User: The target is an MPN domain-containing protein from Bacteroidota.

Target sequence: MILKVKEIELSIEIDNELLNILIEKGKSHYPNEFGGFLIGYYSNDNKHLHITNTIFPQSFKSSKYSFERNTRGIDKELKNYYNETPKKIYVGEWHTHPDNSSTPSTTDILAMKTISNIPNCPVNPVLLILGYSQTKLDFGFYVWFENKLYKYE

Starting minibinder sequence: RVRISGDMLLYLYAAFLFALITAPEEEYIRIFRGFMKILSKDENFKEAEKDLGVNVDEYIEKLEKGEADASFDSLVEYSSKVMDKLVKKNQ

Predicted starting complex, target first:
């Protein structure tokens, strides 16, 4: 799947297999919100983003029952991705909106602004929202660029 | 003050870690200070400091004076303790 923001000449790509993994993981946590980090790499001109991996905040090593979110092992996972060829980097986050649309909330927009304010933040952070109800799946891809959130279409 | 969800706290932490991984060591204290400033706006931050028995502003002052270890591992260890406490409170 490839989507674009024409006015700023940015594009994003994610394999349908990875997208399906995010969808199934999010459904398994219904009716609760769920999410994780997005990992990927840019084209040589930095205009096309490949989403290649996710990190789930509660799935570190083989422990599926470590019950809650924690920071354990995130630094090692990020270093391991950065040591790949091509280097893979943190590019943003994804989360679900159970029984709601993929439209970002004011809280989601503030979150993206806050992430962009981390000193030396090396990317235009991206946000993937999976909105779903009993019969419907809706998703939106967004990028924070120059203090504004744009939707990939 | 705001309440930063537990998931959002972890997203900020990942962005912070990546900023450290890609930065030269002379930028580490500035990156850490900026991250702690963001966390300090969370409504539970002062309670987390109290529960951990730490004072983040005092630690930053020691880092800036060269009186504390500013290595990647030291900053990540300190940050992870603060983060784990906040994530638990904000879940």
């Amino acid at each position: 799947m490839i989507l674009k923001v024409k006015e700023i000449e940015l594009s994003i790509e994610i394999d349908n297999e990875l997208l399906n993994i995010l969808i199934e993981k999010g459904k398994s946590h219904y009716p609760n919100e769920f999410g994780g980090f997005l990992i990927g790499y840019y084209s040589n001109d930095n205009k096309h983003l490949h989403i290649t991996n996710t990190i789930f905040p509660q799935s570190f090593k083989s422990s599926k029952y470590s019950f809650e979110r924690n920071t354990r092992g995130i630094d090692k996972e990020l270093k391991n991705y950065y040591n790949e060829t091509p280097k893979k980097i943190y590019v943003g986050e994804w989360h679900t909106h159970p029984d709601n649309s993929s439209t970002p909330s004011t809280t989601d927009i503030l979150a993206m602004k806050t992430i962009s304010n981390i000193p030396n933040c090396p990317v235009n952070p991206v946000l993937l929202i999976l909105g779903y109800s009993q019969t419907k799946l809706d998703f939106g891809f967004y990028v924070w660029f120059e203090n504004k959130l744009y939707k990939y279409e | 003050r705001v309440r930063i969800s537990g998931d959002m706290l972890l997203y900020l932490y990942a962005a912070f870690l990546f900023a450290l991984i890609t930065a030269p060591e002379e930028e580490y204290i500035r990156i850490f200070r900026g991250f702690m400033k963001i966390l300090s706006k969370d409504e539970n931050f002062k309670e987390a400091e109290k529960d951990l028995g730490v004072n983040v502003d005092e630690y930053i002052e020691k880092l800036e004076k060269g009186e504390a270890d500013a290595s990647f591992d030291s900053l990540v260890e300190y940050s992870s303790k603060v983060m784990d406490k906040l994530v638990k409170k904000n879940q």

Expert: Every structure and binding outcome here is predicted by computation, not measured.

User: What does G34Y do in the binder's second helix?

Expert: Predicted binding is essentially unchanged. Gly34 only grazes the target's Pro119, while tyrosine lies against Asn117, Ile118 and Pro119. The binder's Arg30 loses its hydrogen bond to target Asn120, which may offset the added packing. The starting design remains the current lead.

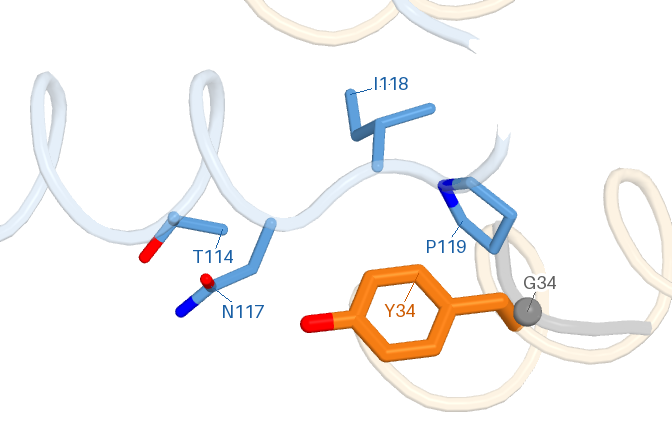
G34Y is shown beside target Asn117, Ile118 and Pro119, with the old residue gray, the new one orange and the target's residues blue. The close-ups each come from a single predicted structure, whose polar contacts are dashed; the text counts only contacts that most of the models share.

User: What about Y13K with T22F, both in helix 1?

Expert: The pair ranks lower and is dropped. Lys13 hydrogen-bonds to target Thr71 and reaches Phe67, but gives up tyrosine's contact with Ile74. Phe22 keeps target Tyr82 and adds Ile89. The binder's Asp7 also switches its salt bridge from target Arg69 to Lys61, suggesting a less suitable fit that neither substitution can be blamed for alone.

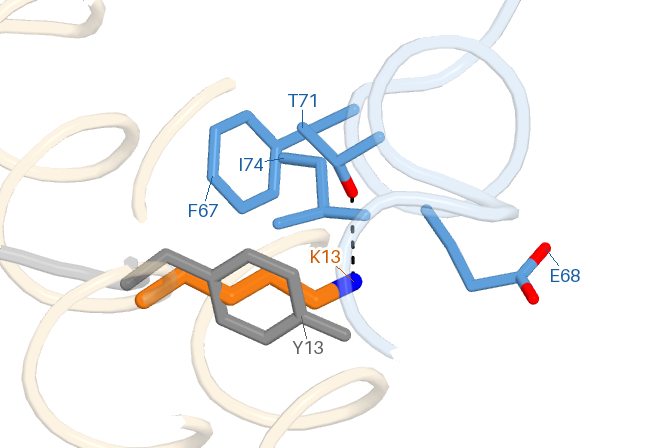
Y13K is shown with target Phe67, Thr71 and Ile74.

User: And Y11K in helix 1 with F72E in helix 5?

Expert: Predicted affinity falls, so neither is kept. Tyr11 rests against target Gly36, Phe37 and Glu93 and hydrogen-bonds to the Trp94 backbone. Lysine retains only Glu93, forming a salt bridge, while Glu72 replaces packing against target Lys79 with another. These charge pairs seem a poor exchange for aromatic packing.

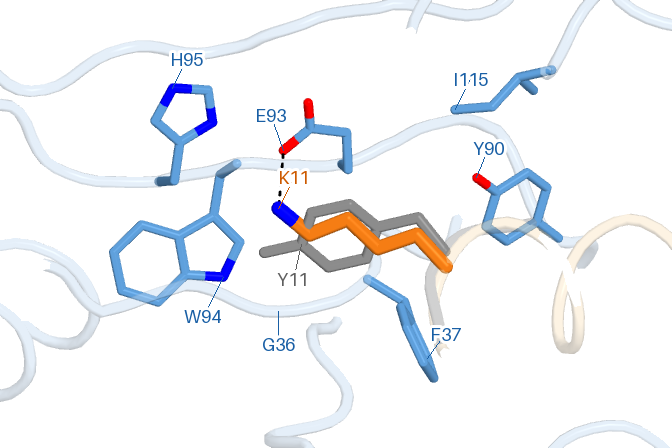
Y11K appears among target Gly36, Phe37, Glu93 and Trp94.

User: How does L12K with D73W fare?

Expert: It ranks far lower and is discarded. In helix 1, Leu12 nestles against target Thr114, Ile115 and Ile118, while Asp73 in helix 5 only brushes target Lys79. The variant cannot be placed reliably, so its contacts are unknown. A charge on that largely nonpolar patch is plausibly costly, though the tryptophan may contribute.

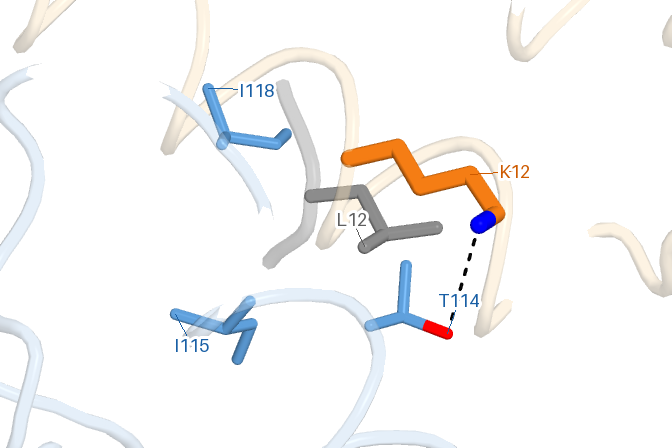
The L12K site is shown with target Thr114, Ile115 and Ile118.

User: What happens with I21L and R30E?

Expert: They are predicted to weaken binding, and the current lead stands. Ile21 in helix 1 touches target Leu78, Lys79 and Tyr82, but the differently branched leucine misses Tyr82. Glu30 loses arginine's hydrogen bond to target Asn120, although the binder's Glu27 picks one up. Either substitution could be responsible.

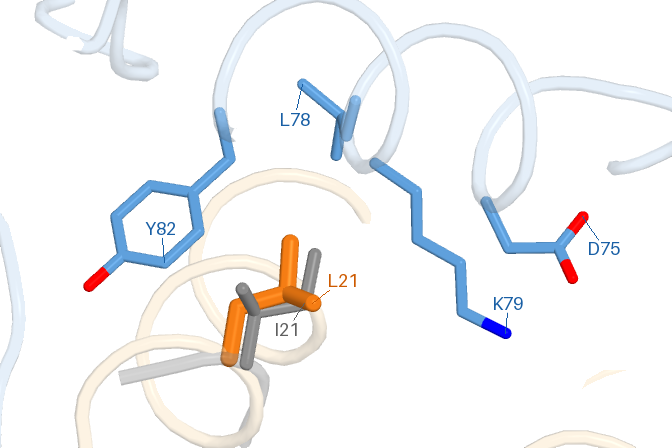
I21L is drawn with target Leu78, Lys79 and Tyr82.

User: What does Y11F do?

Expert: It ranks about level with the current lead, so tyrosine stays. Phenylalanine keeps the packing against target Gly36, Phe37 and Glu93 but, lacking a hydroxyl, loses the hydrogen bond to the Trp94 backbone. The ring thus appears to matter more than that bond.

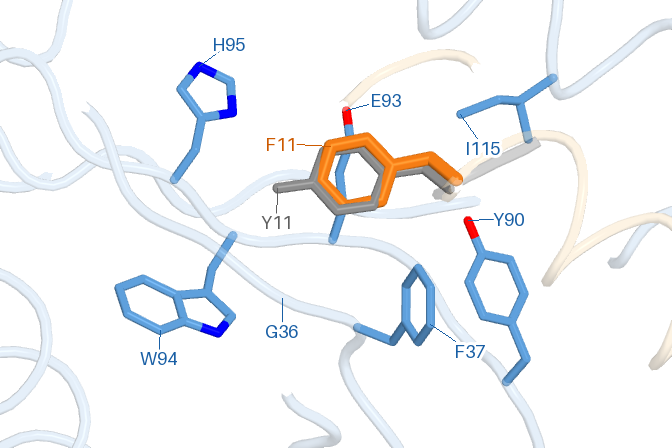
Y11F is shown with target Gly36, Phe37, Glu93 and Trp94.

User: What about R30N with M83V?

Expert: This trial ranks higher and becomes the current lead. Asn30 gives up the hydrogen bond to target Asn120 and only skims that loop. In helix 5, Val83 meets target Thr71 as methionine does, and the binder's Ser80 now joins it. The shorter valine may let that helix settle better, but the trial does not separate the substitutions.

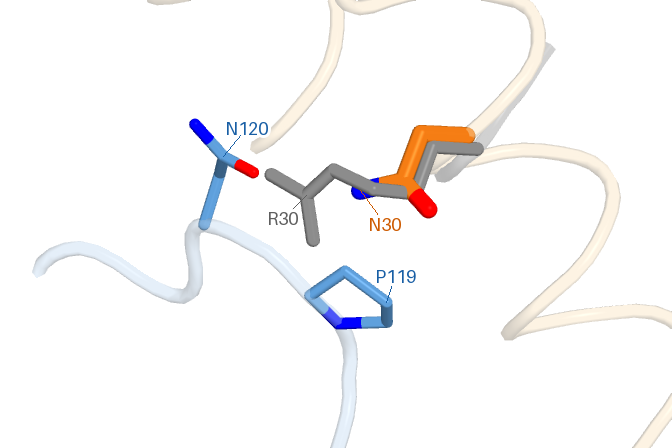
R30N is shown near target Pro119 and Asn120.

User: How do L12N and N30S compare with that design?

Expert: The calculation disfavors them, so both are set aside. Asn12 touches target Ile118 in place of leucine's contacts with Thr114 and Ile115, and Ser30 loses asparagine's faint contact with the target. A polar group may be unwelcome at position 12, though serine's share is unknown.

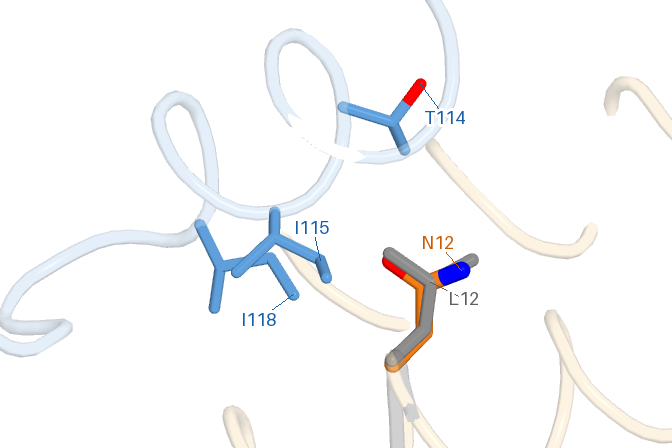
L12N appears beside target Thr114, Ile115 and Ile118.

User: And I21V with I31L?

Expert: Predicted affinity falls sharply, and neither is kept. Val21 holds target Tyr82 but loses Leu78 and Lys79, while Leu31 in helix 2 holds target Pro119 but loses Asn120. Both replacements tried at position 21 cover less of the target helix, suggesting that isoleucine's shape matters, although each comes with a second substitution.

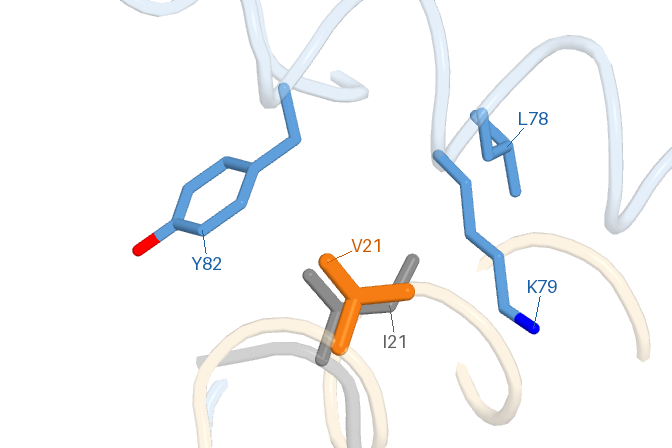
I21V is shown with target Leu78, Lys79 and Tyr82.

User: What do D84Y and V87R do in helix 5?

Expert: Predicted binding is reduced, so the current lead stays. Asp84 hydrogen-bonds to both the backbone and side chain of target Thr71. Tyrosine instead meets Ser63, Lys64 and Phe67, bonding to the Lys64 backbone. Position 87 leaves target Arg69 for Phe60, and the binder's Asp7 loses its salt bridge to Arg69. The new contacts apparently cannot replace that polar network.

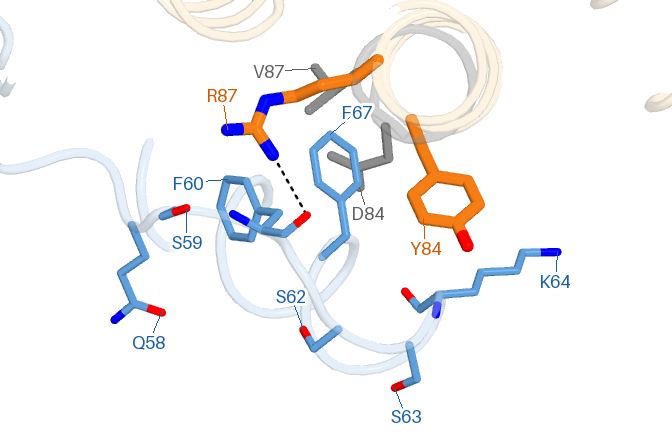
D84Y and V87R are drawn with target Phe60, Ser63, Lys64 and Phe67.

User: What does V76A do?

Expert: It ranks about the same and is not adopted. Alanine loses valine's contact with target Asp75, but the binder's Phe72, a turn away in helix 5, now touches that residue and may compensate.

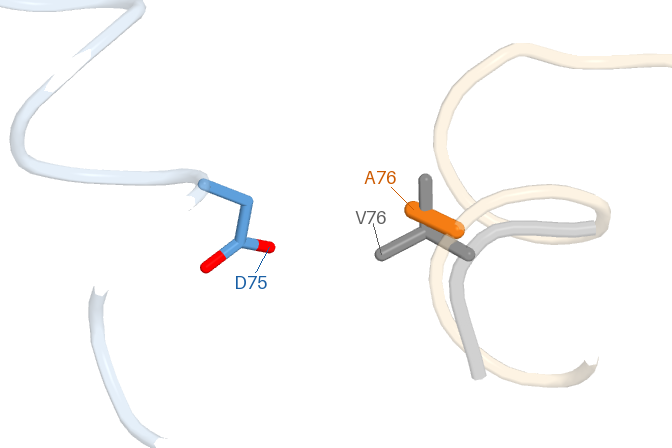
V76A is shown near target Asp75.

User: What about I4Y, in the loop before helix 1?

Expert: Predicted affinity rises, and Tyr4 joins the current lead. Isoleucine has no lasting target contact, and tyrosine only brushes target Thr114. The binder's Ile38 moves from target Thr114 to Asn117, and its Phe18 loses target Tyr82. These shifts do not clearly explain the gain.

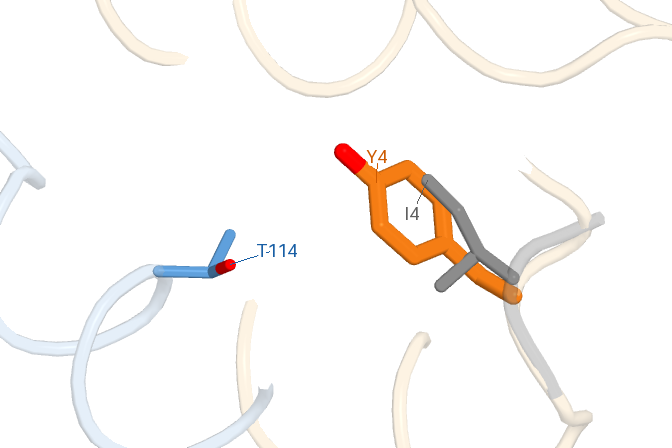
I4Y appears beside target Thr114.

User: How does L12A fare?

Expert: Predicted binding holds steady, and leucine stays. Alanine trades packing against target Thr114 and Ile115 for glancing contact with Ile115 and Ile118. Bulk therefore seems dispensable here, so the lysine and asparagine results more likely reflect polarity or their partner substitutions.

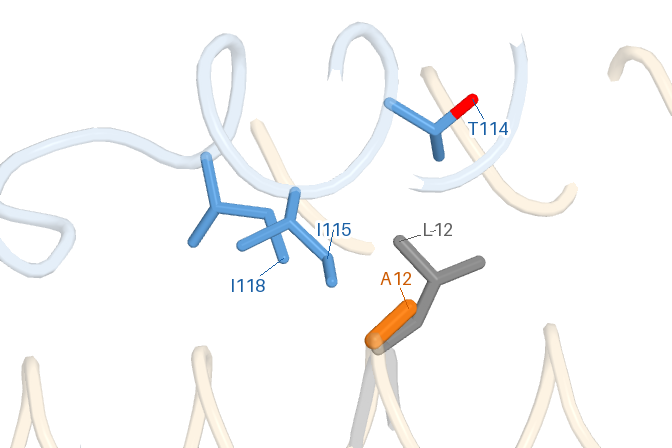
L12A is drawn with target Thr114, Ile115 and Ile118.

User: And E27Q with D69P?

Expert: The ranking hardly moves, so neither is kept. Position 27 in helix 2 only skims target Asn120 as either acid or amide, and loop position 69 has no stable target contact either way. The binder's Asp73 loses a salt bridge to target Lys79 at no evident net cost.

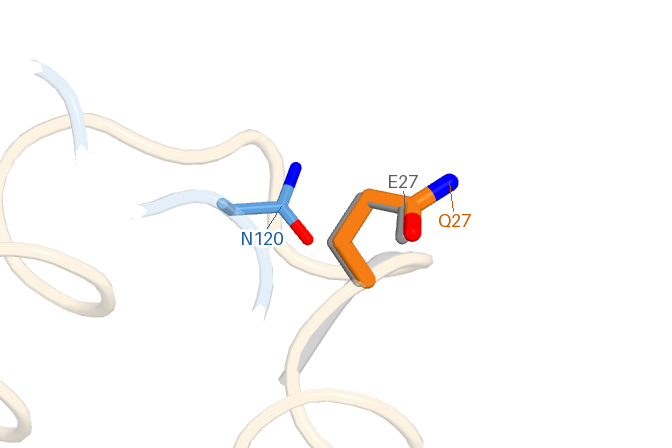
E27Q is shown near target Asn120.

User: What does F18Q do in helix 1?

Expert: It is predicted to strengthen binding and enters the current lead. Phenylalanine lies against target Ile89, Tyr90 and Pro122. Glutamine keeps the first two and hydrogen-bonds to the Tyr90 backbone, while the binder's Thr22 takes up Pro122. The amide probably helps by satisfying a backbone group that a phenyl ring cannot.

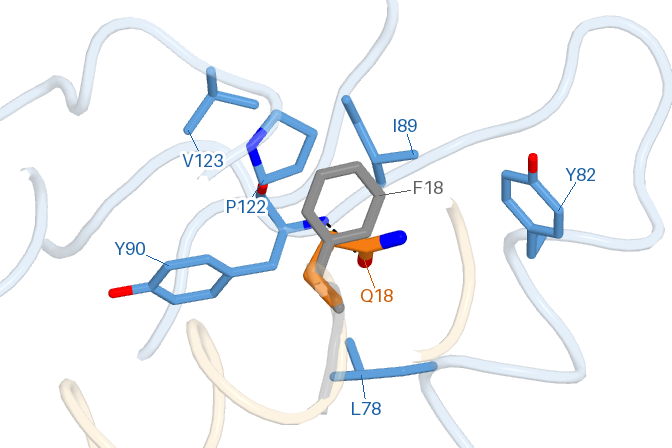
F18Q appears with target Ile89, Tyr90 and Pro122.

User: Which design ranks highest overall?

Expert: The one carrying I4Y, F18Q, R30N and M83V, which ranks far above the start and has a confidently predicted interface.

Its sequence is: RVRYSGDMLLYLYAAFLQALITAPEEEYINIFRGFMKILSKDENFKEAEKDLGVNVDEYIEKLEKGEADASFDSLVEYSSKVVDKLVKKNQ

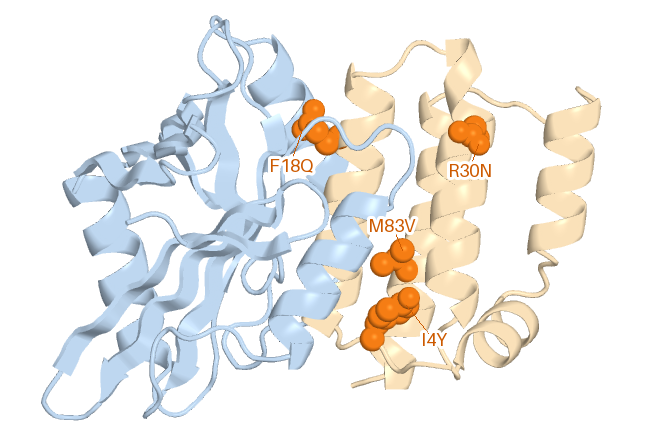
The final complex shows the target in pale blue and the binder in pale orange, with side chains that differ from the start as orange spheres.

User: What does this target want from a binder?

Expert: The predictions favor a largely nonpolar helix 1, with an aromatic ring at 11 against target Phe37 and Glu93, a nonpolar residue at 12 near Ile115, and isoleucine at 21 across Leu78, Lys79 and Tyr82. They also favor well-placed polar groups: Gln18 at the target's Tyr90 backbone, Asp7 at its Arg69 and Asp84 at its Thr71. Tyr4 and the pairing of Asn30 with Val83 are favored for less clear reasons.

Judging from paired substitutions, the predictions disfavor lysine at 11, 12 or 13, reshaping Ile21, and bulky replacements at 84 and 87.